# A nanobody against a DUF3806 domain-containing protein

The starting design is a 116-residue nanobody (VHH) that sits against a largely helical, acidic face of a DUF3806 domain-containing protein from Planctomycetia.

Target sequence: MMAKPTKLVRDDAYEEMGAAYQCILLDRLDGVLKEHGVDDPTAREEIGRGFLAAMGNFHDQGWFKAEADGARLYPLLGFSTEFLNTDTAPDAIGDVYVPSESFSFHEYAFGCADAYFSGDPAGRIETGGFAMDDDDEED

Starting nanobody: QLQLVESGGGLVQAGGSLRLSCTASGSANLMGWFRQGPGKEREFVAVINTKDGKTYYVDSVKGRFTISRDNAKNTLYLQMNSLKSEDTAVYYCAAFEYKRIFSRYWGKGTRVTVSS

Every structure and every verdict on binding here comes from computation, and none from experiment. Residues are numbered sequentially along each chain, without an antibody numbering scheme.

The center of the site is the target helix running from H106 to A115. Binder F34 and F44 rest against its F110, while binder F96, Y98 and F102 gather over G111, where the lack of a side chain leaves the helix backbone accessible. Acidic residues flank this patch. Target E107 forms salt bridges with binder R42 and R104 and lies against W106, and target D114 meets binder L30, N49 and Y98. Farther out, binder K54 and Y56 reach a second helix at E45 and R49, and binder E41 touches Q61 in a target loop.

## Over the central helix

The first candidate combines F to D at position 96 with R to M at position 104, and predicted affinity decreases. In the starting design, F96 covers target G111, while R104 pairs with target E107, hydrogen-bonds to the backbone of target S102 and leans on Y108. The variant cannot be placed reliably, so its contacts are unknown. Adding a carboxylate and removing a positive charge near an acidic helix is plausibly unfavorable, but the two effects cannot be separated.

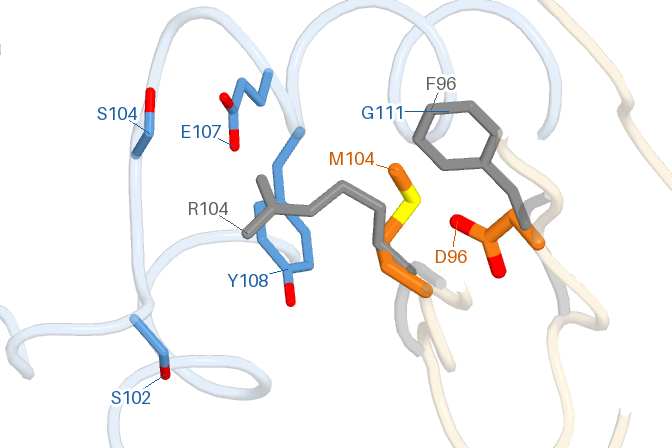
F to D at position 96 and R to M at position 104 near target S102, E107, Y108 and G111, with old side chains in gray, new ones in orange and target residues in blue. Dashes in these pictures mark polar contacts in a single prediction; the description keeps to bonds found in a majority of the models.

Changing Y to L at position 98 is predicted to impair binding. The tyrosine lies across target G111, D114, A115 and D120, hydrogen-bonding to D114 and to the G111 backbone. There is no dependable model of the leucine complex, but a shorter side chain with neither ring nor hydroxyl is unlikely to reproduce that arrangement.

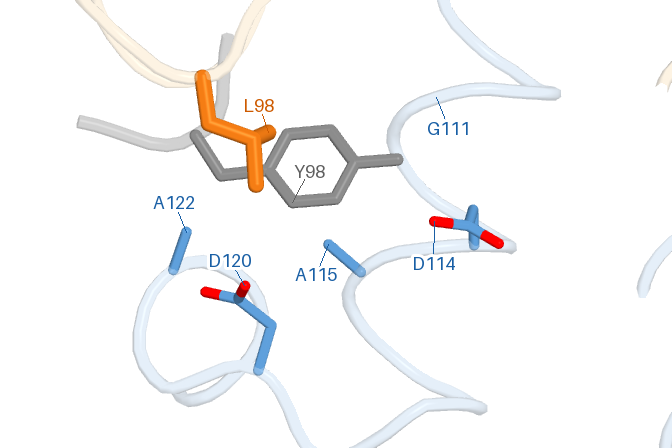
Y to L at position 98, with target G111, D114, A115 and D120.

With F to M at position 96 and Y to F at position 98, predicted affinity again falls below that of the starting design. Phenylalanine keeps the ring at 98 but lacks the hydroxyl for hydrogen bonding near target G111 and D114, and methionine replaces the flat ring over G111 with a flexible chain. The binding geometry is uncertain, and either mutation could be responsible.

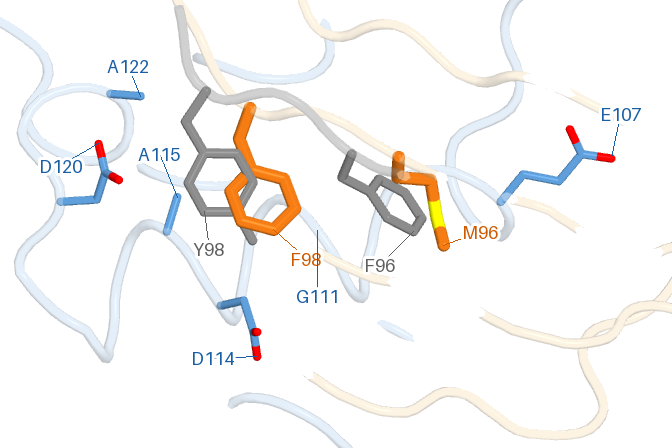
F to M at position 96 and Y to F at position 98, with target E107, G111, D114 and D120.

Pairing K to T at position 54 with Y to K at position 98 also lowers predicted affinity. Threonine cannot make the salt bridge that K54 forms with target E45, and lysine gives up the aromatic surface that Y98 lays on the helix. Whether the new lysine finds an acidic partner is unclear, since this candidate has no well-defined placement. The starting design remains the current lead.

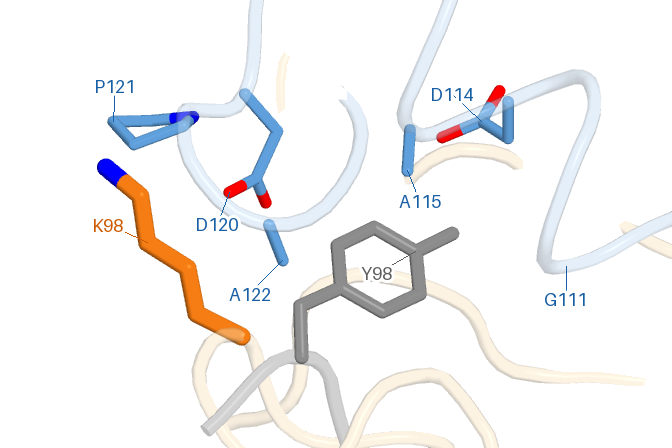
Y to K at position 98, with target G111, D114, A115 and D120.

The next candidate carries V to Q at position 47 and F to Y at position 96, and it is predicted to improve binding. V47 has no consistent contact with the target, and Q47 only grazes target R49, F110 and D114. Y96 still covers target G111 and adds a hydrogen bond to the backbone of E107. That bond is an attractive explanation, because it adds a polar anchor without sacrificing the ring, though a contribution from Q47 cannot be excluded. Both mutations enter the current lead.

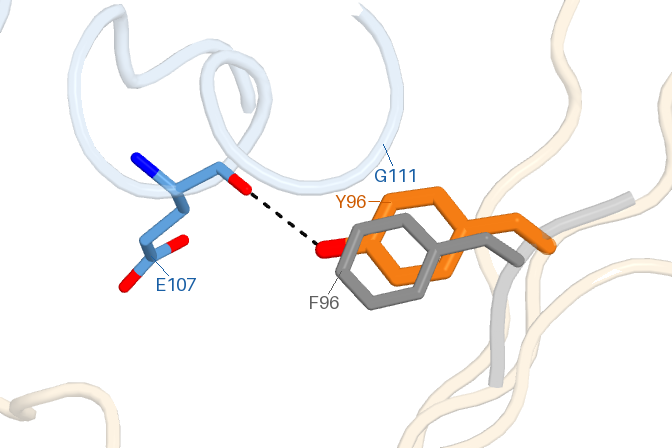
F to Y at position 96, with target E107 and G111.

## The D120 loop and the second helix

Substituting N to S at position 29 leaves predicted affinity essentially unchanged. The asparagine only brushes target D120, and the serine makes no persistent contact, so there seems to be little to lose. The current lead keeps N29.

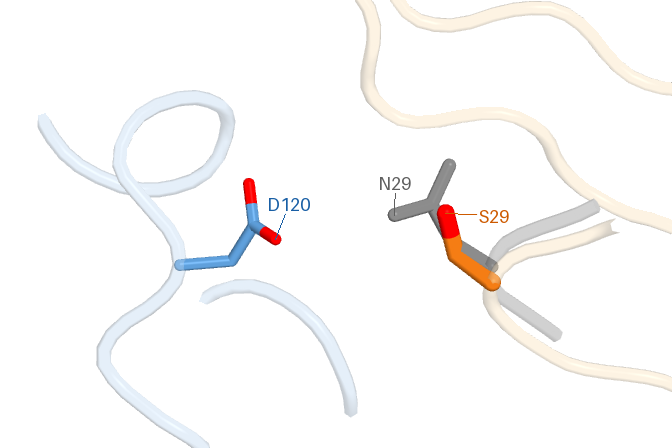
N to S at position 29, with target D120.

Y to D at position 56 causes a large decrease in predicted affinity. In the current lead, Y56 lies against target R49. An aspartate might look like a natural partner for that arginine, but R49 shares its helix with E45 and E46. The variant yields no trustworthy binding geometry, so the lost ring contact and repulsion from those glutamates are both inferences.

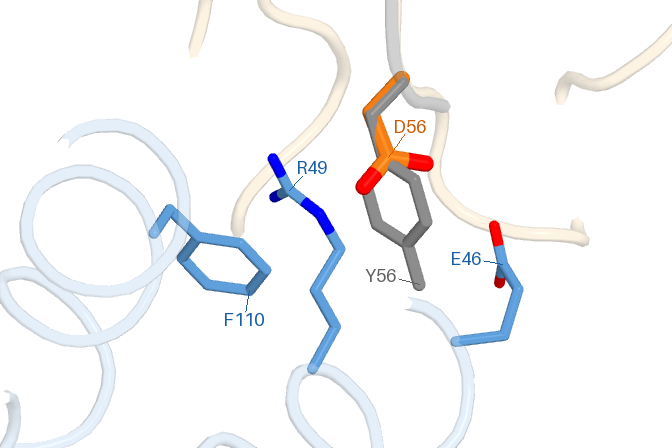
Y to D at position 56, laid onto the earlier design's pose, with target E46, R49 and F110.

## Along the helix from E107 to the D120 loop

Mutating Y to R at position 98 is predicted to impair binding. Here the tyrosine hydrogen-bonds to target D114 and the G111 backbone and touches A115, D120 and A122. Arginine offers a complementary charge, yet the complex is not modelled with any certainty. Charge alone apparently does not replace the fit of the phenol ring.

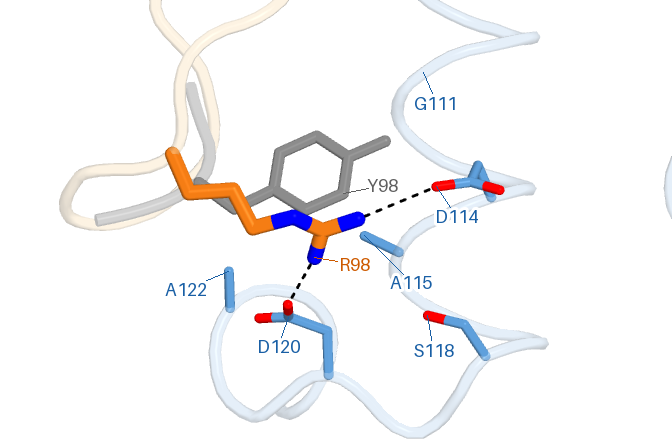
Y to R at position 98, with target G111, D114, A115, D120 and A122.

Predicted affinity increases with F to L at position 102. The phenylalanine contacts target A19, Y108, G111 and C112, and the leucine keeps the contacts on the central helix while giving up A19. The contacts alone do not explain the gain, although a smaller, branched side chain may settle more comfortably against the helix. L102 joins Q47 and Y96 in the current lead.

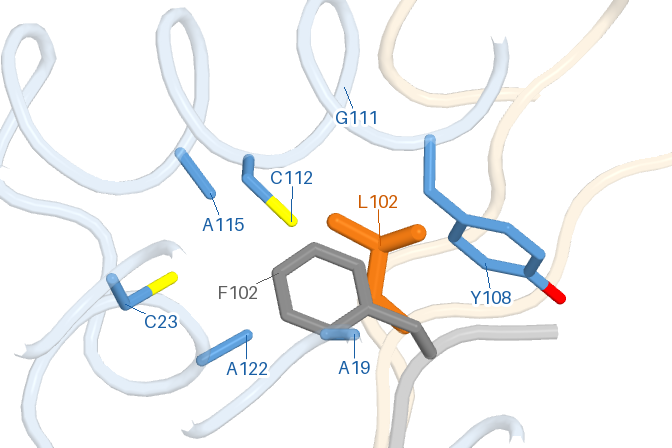
F to L at position 102, with target A19, Y108, G111 and C112.

For Y to W at position 98, predicted affinity decreases. Tryptophan keeps the contacts with target D114, A115 and D120 and reaches A122, but it hydrogen-bonds to D120 instead of D114. Elsewhere, binder E41 gains a hydrogen bond to target Q61, and binder Y56 loses a contact it has with target E45 in the current lead. Taken with the other replacements at 98, this suggests that tyrosine's shape and its bond to D114 matter more than extra aromatic surface.

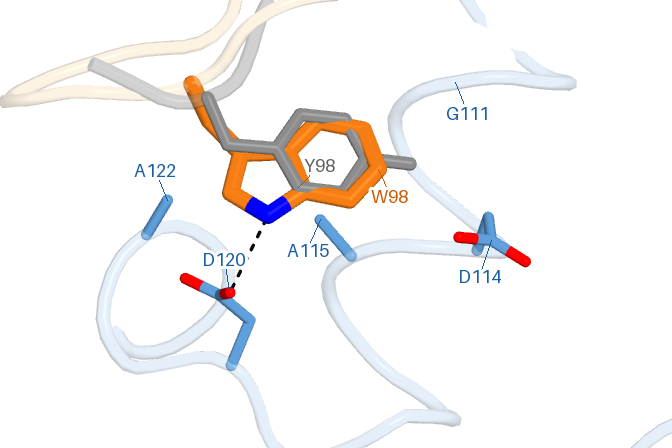
Y to W at position 98, with target D114, A115, D120 and A122.

The mutation N to K at position 29 is predicted to impair binding. A glancing contact with target D120 becomes a salt bridge, binder R42 gains a backbone hydrogen bond with target H106, and binder L102 reaches target A19. Against that, binder Y56 loses touch with target E45. These changes do not readily account for the result, though a salt bridge at an exposed rim often returns little for the cost of desolvating and ordering a lysine.

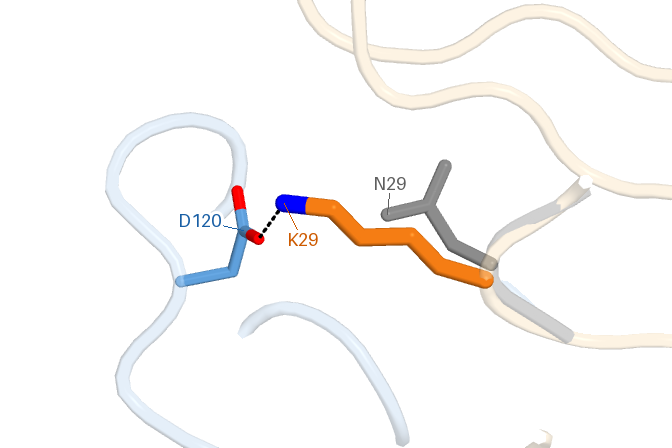
N to K at position 29, with target D120.

Exchanging L to Q at position 30 reduces predicted affinity. Both side chains rest against target D114, and binder L102 picks up target A19, so no lost contact explains the decrease. Perhaps a nonpolar side chain suits this spot better than an amide that gains no hydrogen bond to the target.

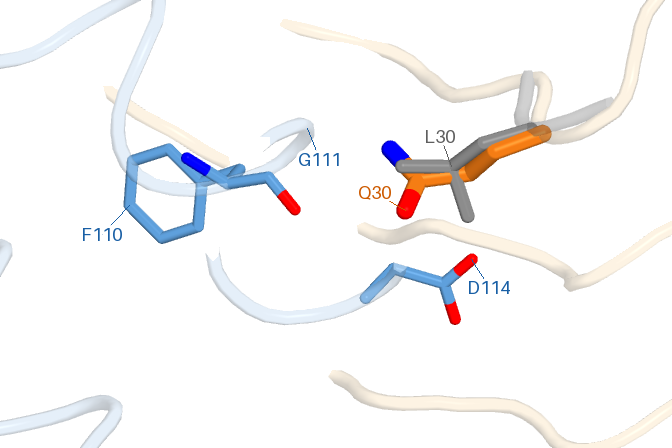
L to Q at position 30, with target F110, G111 and D114.

When N to K at position 29 is combined with Y to R at position 98, predicted affinity drops sharply. The candidate gives up the tyrosine's hydrogen bond to target D114 and its ring contacts with A115 and D120, and no convincing bound arrangement emerges. Each mutation is also unfavorable alone, so adding positive charge around these aspartates seems a poor trade.

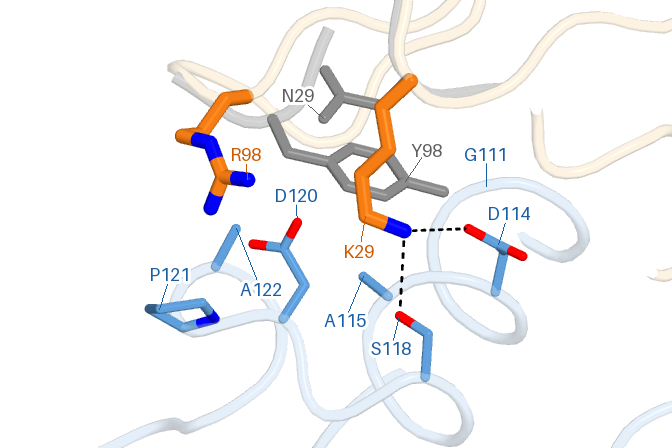
N to K at position 29 and Y to R at position 98, with target D114, A115 and D120.

Y to K at position 96 is predicted to impair binding severely. Y96 covers target G111 and hydrogen-bonds to the E107 backbone, whereas the lysine variant's position on the target is unresolved. Candidates with aspartate, methionine or lysine here all fare poorly, which fits a need for a flat ring over the glycine, although only lysine is tested by itself.

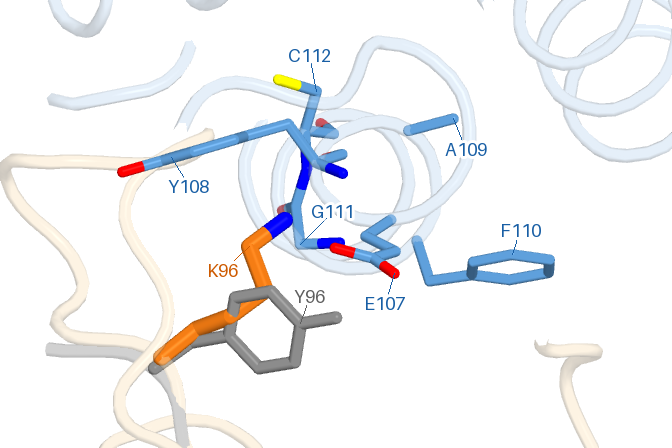
Y to K at position 96, laid onto the earlier design's pose, with target E107, Y108, F110 and G111.

## The edge by E15, E16 and Y108

Together, S to K at position 103 and R to I at position 104 increase predicted affinity. S103 has no lasting contact, while K103 forms a salt bridge with target E15. I104 gives up the arginine's salt bridge to target E107 and its hydrogen bond to the backbone of target S102, but sits against E107 and Y108. In effect, the positive charge moves one position along and a nonpolar group takes its place. Either change could drive the gain, and both are carried into the current lead.

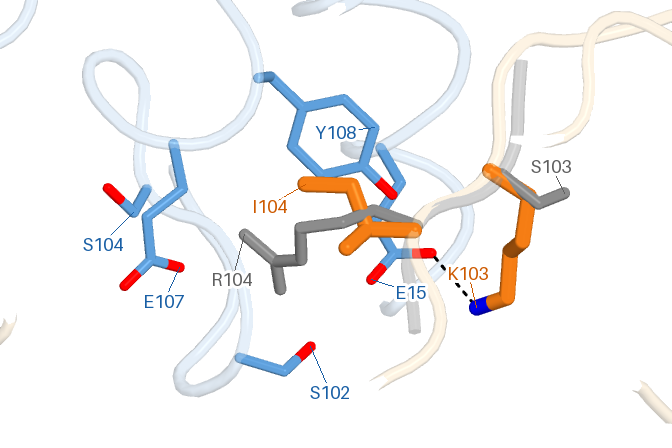
S to K at position 103 and R to I at position 104, with target E15, S102, E107 and Y108.

Changing I to F at position 101 is predicted to improve binding. Both residues lie against target E16, so no new partner accounts for the difference. The ring may simply offer a broader surface to the aliphatic part of the glutamate. F101 is kept.

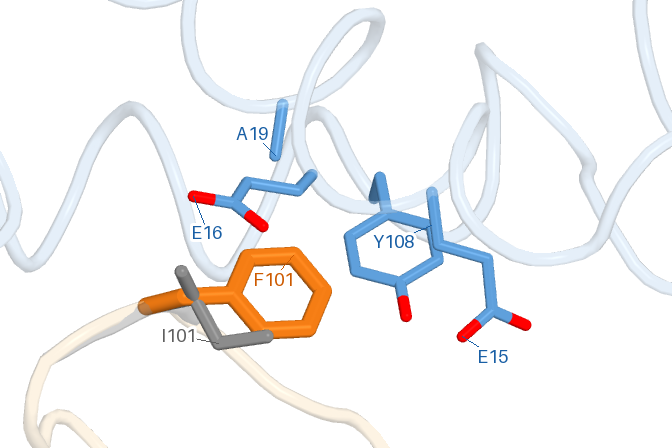
I to F at position 101, with target E15, E16, A19 and Y108.

## The whole interface

The best design overall carries V to Q at position 47, F to Y at 96, I to F at 101, F to L at 102, S to K at 103 and R to I at 104. Its predicted affinity is far higher than that of the starting design, and its interface is modelled with confidence.

Final nanobody: QLQLVESGGGLVQAGGSLRLSCTASGSANLMGWFRQGPGKEREFVAQINTKDGKTYYVDSVKGRFTISRDNAKNTLYLQMNSLKSEDTAVYYCAAYEYKRFLKIYWGKGTRVTVSS

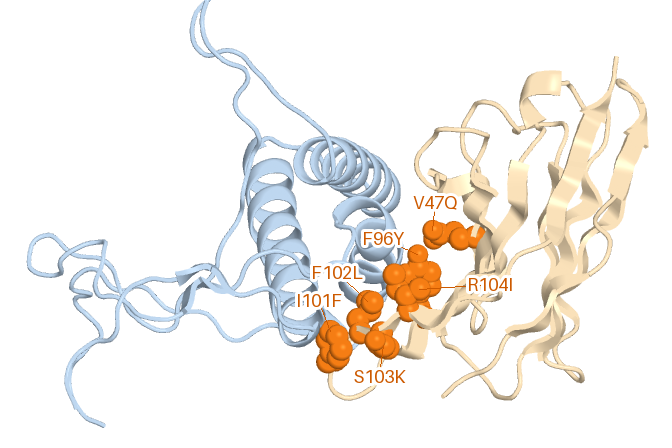
The whole final complex, with the target in pale blue, the binder in pale orange and the side chains that differ from the start as orange spheres.

The predictions favor a binder that covers the helix around target G111 with rings that can also hydrogen-bond. That means tyrosine at binder position 96, bonded to the target E107 backbone, and tyrosine at 98, bonded to target D114 and the G111 backbone. Beside them, leucine is preferred to phenylalanine at binder position 102 and to glutamine at 30, while binder Y56 supplies a ring against target R49. At the edge, the favored binder residues are F101 against target E16 and, as a pair, K103 by target E15 with I104 against target E107 and Y108.

Binder F34 and F44 on target F110, R42 and W106 on target E107, and N49 on target D114 are present at both start and finish, but their importance is untested. Binder K54, which pairs with target E45, and Q47 are never varied alone.

The predictions disfavor replacing the tyrosines at binder positions 56, 96 and 98, especially with charged residues, and they disfavor lysine at 29 despite its salt bridge. Acidic as this surface is, charge complementarity alone is a poor guide: the favored designs keep an aromatic and nonpolar core over the helix, with salt bridges at particular sites around it.